# Reading a minibinder's interface with GMP synthase

A tryptophan, the bulkiest side chain of the site, sits on a strand of our target, GMP synthase [glutamine-hydrolyzing] subunit A from Methanospirillum hungatei JF-1. What should a 64-residue minibinder offer it and the nearby loops and helix? Every structure and outcome here is computed, and none is measured in an experiment.

Target sequence: MLPLYVVNNYGQFNHLILRALRDLDIDAKLIPNTTPVSEVREGCQGIILGGGPDISRAGLSHEYVRLGKPVLGICLGLHVIAQEFGGTVQSGQKGGYGAVEVTITDHDGILQGYPQTMQVWASHADEVVTLPGDFDRLATSSICGNEAIAHKHLPIFGIQWHPEVSHTFEGHRVFENFFSICTGQNKG

Starting binder: LLELLMEKFRELQEKAKTDEEAQEVIYAAYDVLEDAVKNSPNYPELMERIYFVTFELFQAFFGR

Here is the predicted structure of the unmutated complex.
């Protein structure tokens, strides 16, 4: 069974993504965001785009989104997905730093099993301000309108919060749900 | 203890020359500080502080 690839976009918490996957016994590998696209196409069953300081440092992440594999974008990874599909990301001083309450409006897919509201850990200056047309919003908060998004047809998901951080309510569930999608075990 | 360790990690961050080196300092700081507080009765509050102080290291190299 092929591993998940976690793409290193130089974020603060990427080692915690690997720790969360390891704690769930999910085989995963941290890869440079310069890893050749053909290697990513052949070497994994799903892709997690890690957080990072700047979308200009995201390397080949936008190309990985196009490989036809399941993709989960976390923080910066969400921004890469949104831009790739025609959405917009706004930089500025608006953001979330610390505990934030999110409201889940669509529990299918990666948010299956969560309560309607929950506390998550935020660490971001930027946000998706224009949702791509082929995407649905899954969650929102008082500080960020697009806390989670999913492509309407493809297994491509993004979240603005950090499920890998211990203050996020049951963050492991995002990773379990994503893995089930990668393996086809989650019946939709 | 957190303040003494953070001074050392800030010094290491100032010497980092690549994104990978700066990231390694951030991860080391988080892991060392987490290990120092993992058995504390104040663990949740101390972990919140650890997230913010390691964010300072992140901002020192990657911020604008």
């Amino acid at each position: 069974m092929l591993p998940l690839y976690v793409v290193n976009n130089y974020g603060q918490f990427n080692h915690l993504i690997l720790r969360a996957l390891r704690d769930l016994d999910i085989d995963a590998k941290l890869i440079p965001n310069t890893t050749p696209v053909s290697e990513v196409r052949e070497g994994c069953q799903g892709i997690i785009l890690g957080g990072g300081p700047d979308i200009s440092r995201a390397g080949l992440s936008h190309e990985y989104v196009r490989l036809g594999k399941p993709v989960l974008g976390i923080c910066l990874g969400l921004h890469v997905i949104a831009q790739e599909f025609g959405g917009t990301v706004q930089s500025g001083q608006k953001g979330g730093y610390g505990a934030v309450e999110v409201t889940i409006t669509d529990h299918d897919g990666i948010l299956q099993g969560y309560p309607q509201t929950m506390q998550v850990w935020a660490s971001h200056a930027d946000e998706v301000v224009t949702l791509p047309g082929d995407f649905d919003r899954l969650a929102t908060s008082s500080i960020c309108g697009n806390e989670a998004i999913a492509h309407k047809h493809l297994p491509i998901f993004g979240i603005q919060w950090h499920p890998e951080v211990s203050h996020t309510f049951e963050g492991h569930r995002v990773f379990e749900n994503f893995f089930s999608i990668c393996t086809g075990q989650n019946k939709g | 203890l957190l303040e003494l360790l953070m001074e050392k990690f800030r010094e290491l961050q100032e010497k980092a020359k690549t994104d990978e080196e700066a990231q390694e300092v951030i991860y080391a700081a988080y892991d060392v500080l987490e290990d120092a507080v993992k058995n504390s009765p104040n663990y949740p509050e101390l972990m919140e502080r650890i997230y913010f102080v390691t964010f300072e290291l992140f901002q020192a190299f990657f911020g604008r």

At the start, binder helix 2 meets the target's Y10, H15 and R19, while helix 3 meets its Q12, Y97 and that tryptophan, W121. Each mutant is built on the running best and compared with it, and only an improvement is carried forward.

## Q13I, Y27S, F55H and F58H

What if two helix 3 phenylalanines become histidines, alongside Q13I and Y27S?

Prediction: Computed binding goes up, and all four substitutions are kept. Binder H58 still lies against target Q12 and P53 and adds a hydrogen bond to the Y10 backbone, which phenylalanine's ring cannot make. Binder S27 loses the bond to target G11, H55 keeps target Y97 but leaves Q12, and I13 makes no lasting contact. The new bond may help, but no substitution is isolated.

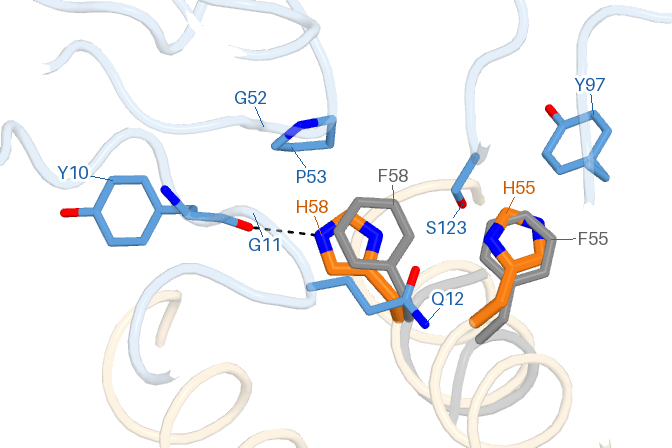
F58H and F55H near target Y10, Q12, P53 and Y97, with old side chains gray, new ones orange and target residues blue. Here and below, any dashes link polar atoms that lie close in one sampled model; the discussion ignores those that don't recur across predictions.

## Q23Y and Y30W

How does helix 2 fare with larger side chains at 23 and 30?

Prediction: This mutant is predicted to bind better and becomes the running best. Binder W30 keeps target F13, H15 and L16, and its broader ring also reaches H167. Binder Y23 trades a hydrogen bond to target N8 for one to the H15 backbone and packs more widely. Either could be responsible.

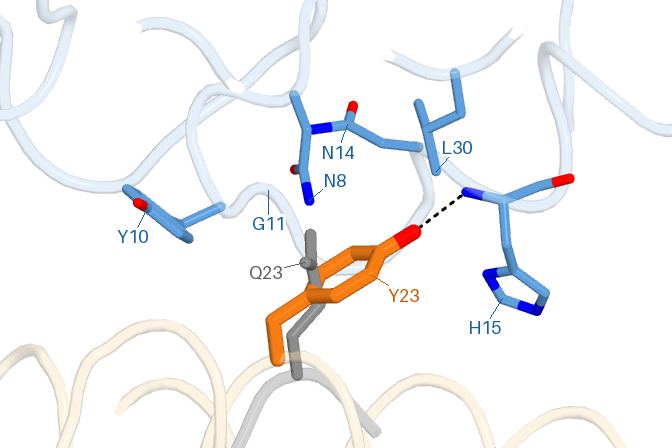
Q23Y beside target N8, Y10, N14 and H15.

## W30Q, E34D, M47N and Y51T

What do smaller polar residues do across helices 2 and 3?

Prediction: Predicted affinity is far lower, and the binder cannot be placed reliably. Binder W30 and Y51 both rest on target F13 in the running best, so losing their rings is a plausible cause. Shortening binder E34 might also disturb its salt bridge with target R19.

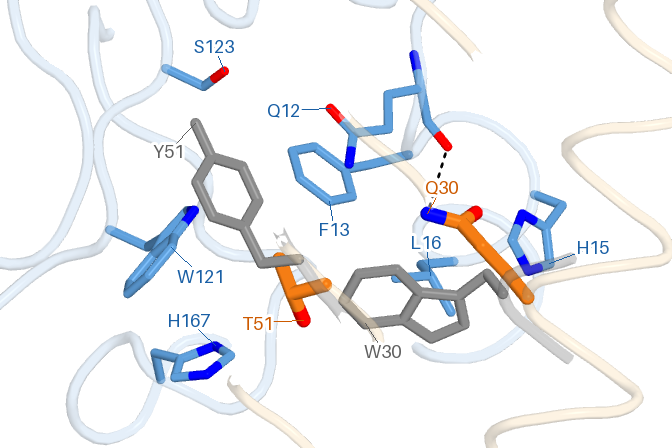
Y51T and W30Q with target F13, H15, W121 and S123.

## D19A, D31W, M47Y and H58I

Suppose two helix 2 aspartates and H58 turn hydrophobic, and M47 becomes tyrosine?

Prediction: Computed binding goes down sharply, leaving no trustworthy complex to inspect. The new side chains cannot form the aspartates' salt bridges to target R57 and R19, or the histidine's hydrogen bond to target Y10. Any of these losses could matter.

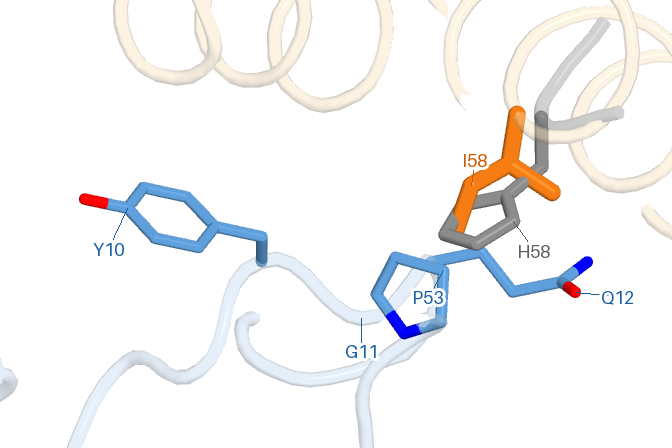
H58I beside target Y10, Q12 and P53.

## E14D, D19P, S27F and W30Y

What follows when helix 2 takes proline, phenylalanine and tyrosine, with E14D in helix 1?

Prediction: The mutant is predicted to bind much worse. Binder Y30 holds target H15 and L16 but misses F13 and H167, and binder P19 gives up the salt bridge to target R57. Binder F27 touches target H15 as serine does, while D14 stays off the interface. Reduced coverage at 30 is one possible cause.

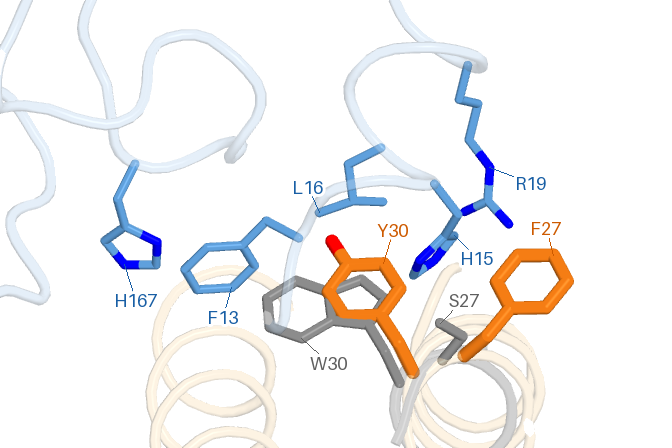
W30Y and S27F with target F13, H15, L16 and H167.

## Y51W and F62V

What if helix 3 gains bulk at 51 and sheds it at 62?

Prediction: Predicted affinity is much lower, with no dependable binding arrangement. Tryptophan lacks the hydroxyl that binder Y51 can offer target S123, and valine may be too short to replace binder F62 against target Y10, P53 and R57.

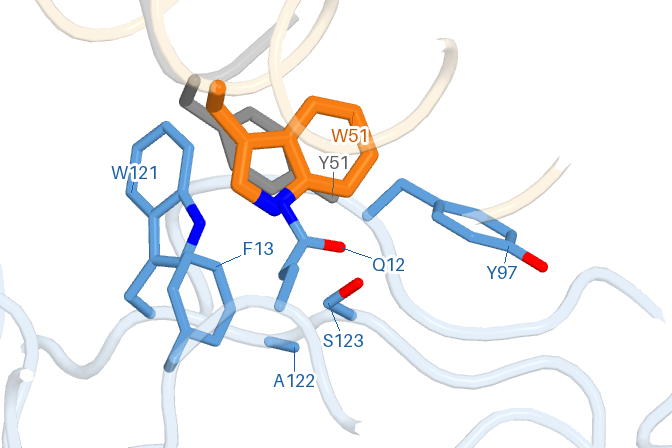
Y51W among target F13, W121 and S123.

## D19P and Y23Q

How about proline early in helix 2, with glutamine back at 23?

Prediction: Predicted affinity is higher, and both substitutions join the running best. Binder Q23 gives up tyrosine's wider packing but hydrogen-bonds to target N8 and the G11 backbone. Binder P19 keeps target Y10 and loses the R57 salt bridge; proline is generally tolerated in a helix's first turn. Elsewhere, binder S27 bonds to target H15, W30 reaches target V165, and R64 pairs with target D126. Neither substitution can claim the gain alone.

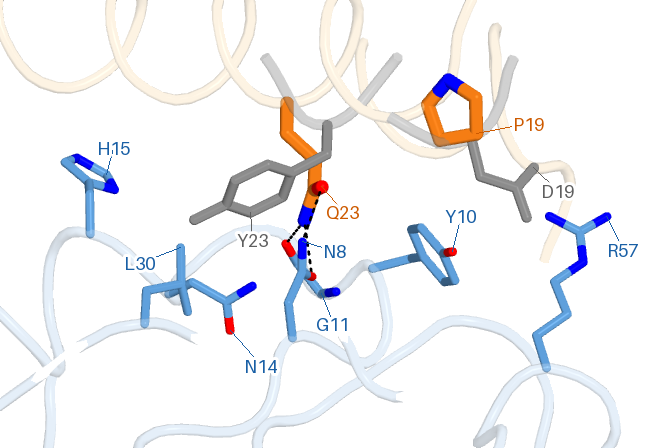
Y23Q and D19P near target N8, Y10, G11 and R57.

## D31Y and F62M

What happens with tyrosine at 31 in helix 2 and methionine at 62 in helix 3?

Prediction: Computed binding drops steeply, and the binder's position becomes uncertain. Neutral tyrosine cannot reproduce binder D31's salt bridge with target R19, and flexible methionine may fit target Y10 and P53 less well than a ring.

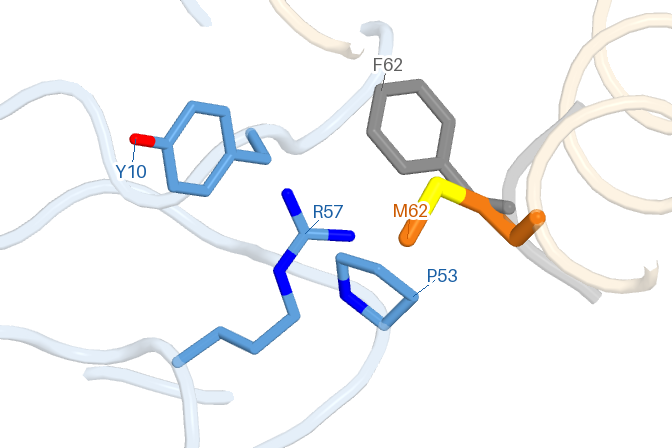
F62M beside target Y10, P53 and R57.

## M6Y, I26T, S27F and Y43K

What if helix 2 shrinks at 26 and grows at 27, alongside M6Y and Y43K?

Prediction: Computed binding is about unchanged, so the running best stays. Binder T26 only grazes target Q12, while F27 exchanges serine's hydrogen bond for packing across target Q12, N14 and H15. These effects may cancel. Binder Y6 and K43 make no persistent contact.

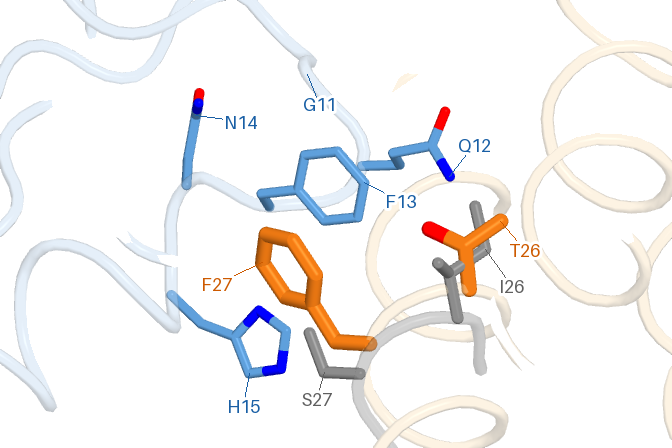
S27F and I26T with target Q12, N14 and H15.

## E20W and T54S

What comes of changing two lightly engaged residues, one on each interface helix?

Prediction: The design is predicted to bind far worse. Binder W20 brushes target N8 instead of Y10, and S54 gains a hydrogen bond to target Q12. Those contacts do not explain the drop, though binder Q23, I26 and W30 all lose interactions.

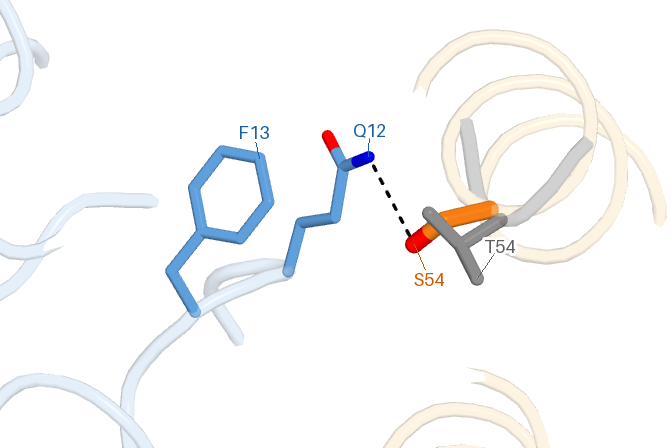
T54S next to target Q12 and F13.

## S27T and W30Y

How do threonine and tyrosine in helix 2 suit the target's helix?

Prediction: Computed binding goes down. Binder T27 touches target H15 without serine's hydrogen bond, and Y30 lets go of target F13, V165 and H167. Tryptophan's reach seems useful, although either substitution may contribute.

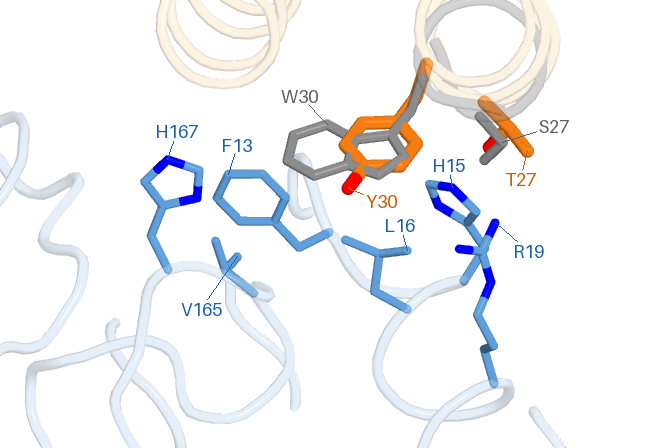
W30Y and S27T with target F13, H15, V165 and H167.

## Q23M and H58Y

What if methionine and tyrosine face the target's Y10 loop?

Prediction: Predicted affinity is lower. Binder M23 lies along the loop but cannot make glutamine's hydrogen bonds to target N8 and G11. Binder Y58 retains the bond to the target Y10 backbone, so suspicion falls on position 23, or on tyrosine's extra bulk.

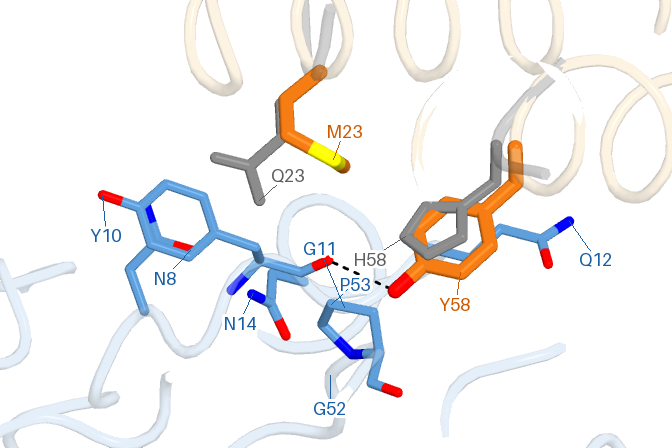
H58Y and Q23M near target N8, Y10, G11 and P53.

## P19I, M47H, F52Y and H58Y

And if tyrosine at 58 comes with M47H and F52Y in helix 3, plus P19I?

Prediction: This mutant is predicted to bind much worse, and no credible complex emerges. In the running best, binder P19 and H58 meet target Y10, M47 meets target H167, and F52 skims target Y97 and W121. We cannot tell which change matters.

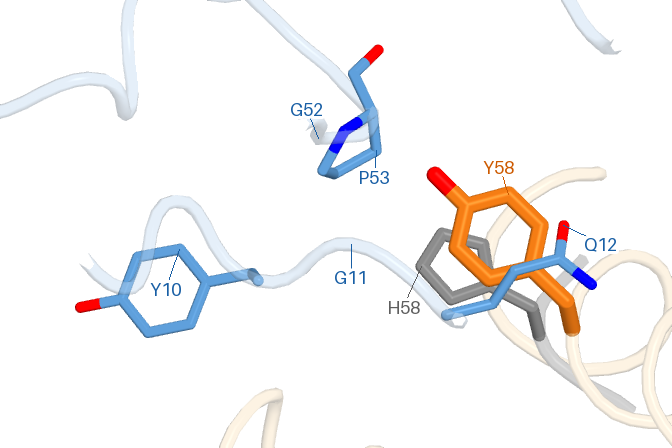
H58Y beside target Y10, Q12 and P53.

## I26M and Y51L

What do methionine in helix 2 and leucine in helix 3 bring?

Prediction: Computed binding falls a long way, and the binder shifts on the target. Binder L51 touches target Y97 and W121 but loses F13 and the S123 hydrogen bond, while binder M26 has only a light hold on target Q12. The original pair may help set the binder's position.

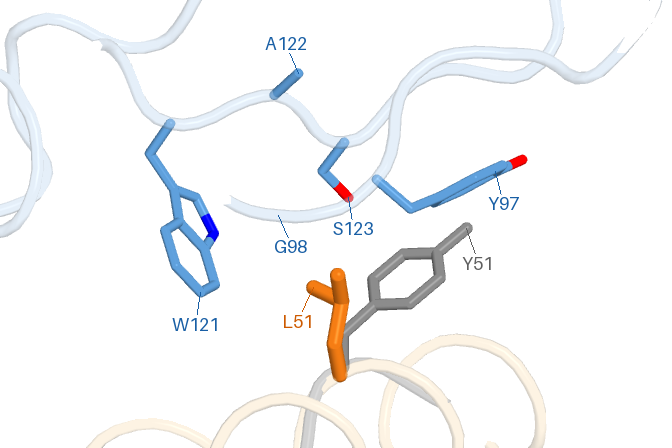
Y51L near target Y97, W121 and S123, with the old binder laid onto the new pose.

## A28E, W30Y, F52Y and H58F

Suppose positions 30 and 58 return to their starting residues, alongside A28E and F52Y?

Prediction: Predicted affinity is far lower. Binder Y30 again covers only target H15 and L16, and F58 packs without bonding to the target Y10 backbone. Binder Y52 rests on target W121 and E28 makes no steady contact, so the reversions seem the likelier causes.

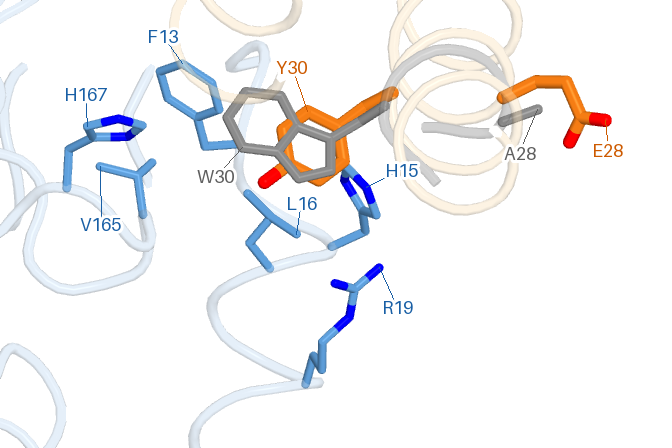
W30Y and A28E with target F13, H15, L16 and H167.

## E48K, Y51F, H55F and H58Y

What if helix 3 reverses one charge and swaps three rings?

Prediction: Computed binding goes down greatly, with no reliable placement. Phenylalanines cannot supply the hydrogen bonds from binder Y51 to target S123 and from binder H55 to target Q12. The lysine replacing glutamate near target W121, or the larger ring at 58, could also contribute.

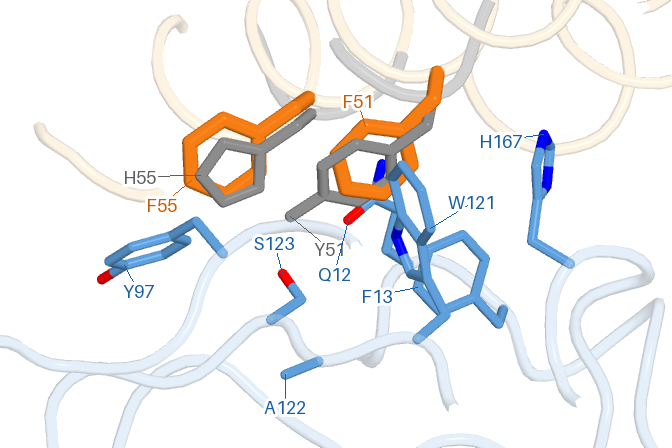
Y51F and H55F among target Q12, Y97, W121 and S123.

## What does this target want?

The best design carries Q13I, D19P, Y27S, Y30W, F55H and F58H, and is predicted to bind far better than the start, with a confidently modelled interface.

Final binder: LLELLMEKFRELIEKAKTPEEAQEVISAAWDVLEDAVKNSPNYPELMERIYFVTHELHQAFFGR

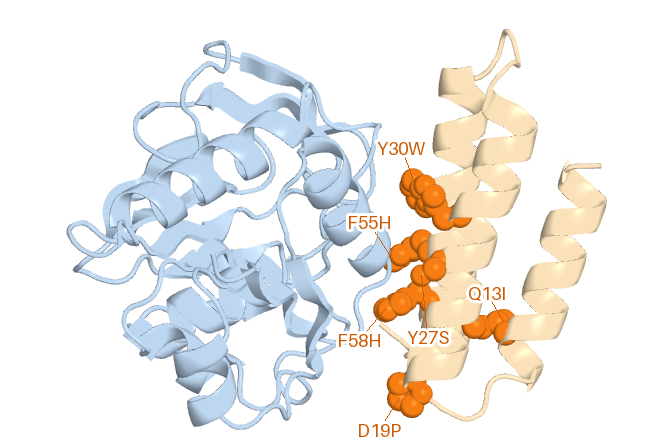
The final complex, with the target pale blue, the binder pale orange and side chains that differ from the start as orange spheres.

On binder helix 2, the predictions favor tryptophan at 30, spanning target F13, H15, L16, V165 and H167, and acids at 31 and 34 facing target R19. Glutamine at 23 bonds to target N8 and G11, isoleucine at 26 covers target Q12, and serine at 27 bonds to target H15, though 26 and 27 allow some variation.

On helix 3, they favor tyrosine at 51, with a ring for target F13 and W121 and a hydroxyl for S123. Histidines at 55 and 58 combine packing with hydrogen bonds to the target's Y10–Q12 loop, and phenylalanine at 62 covers target Y10 and P53.

The predictions disfavor shrinking binder W30, replacing Y51, H58 or F62, and putting an aromatic residue at 20 or 31. Every mutant combines substitutions, so these preferences are inferences. Their common thread is a ring that fits closely, often with a polar atom placed to meet a target loop.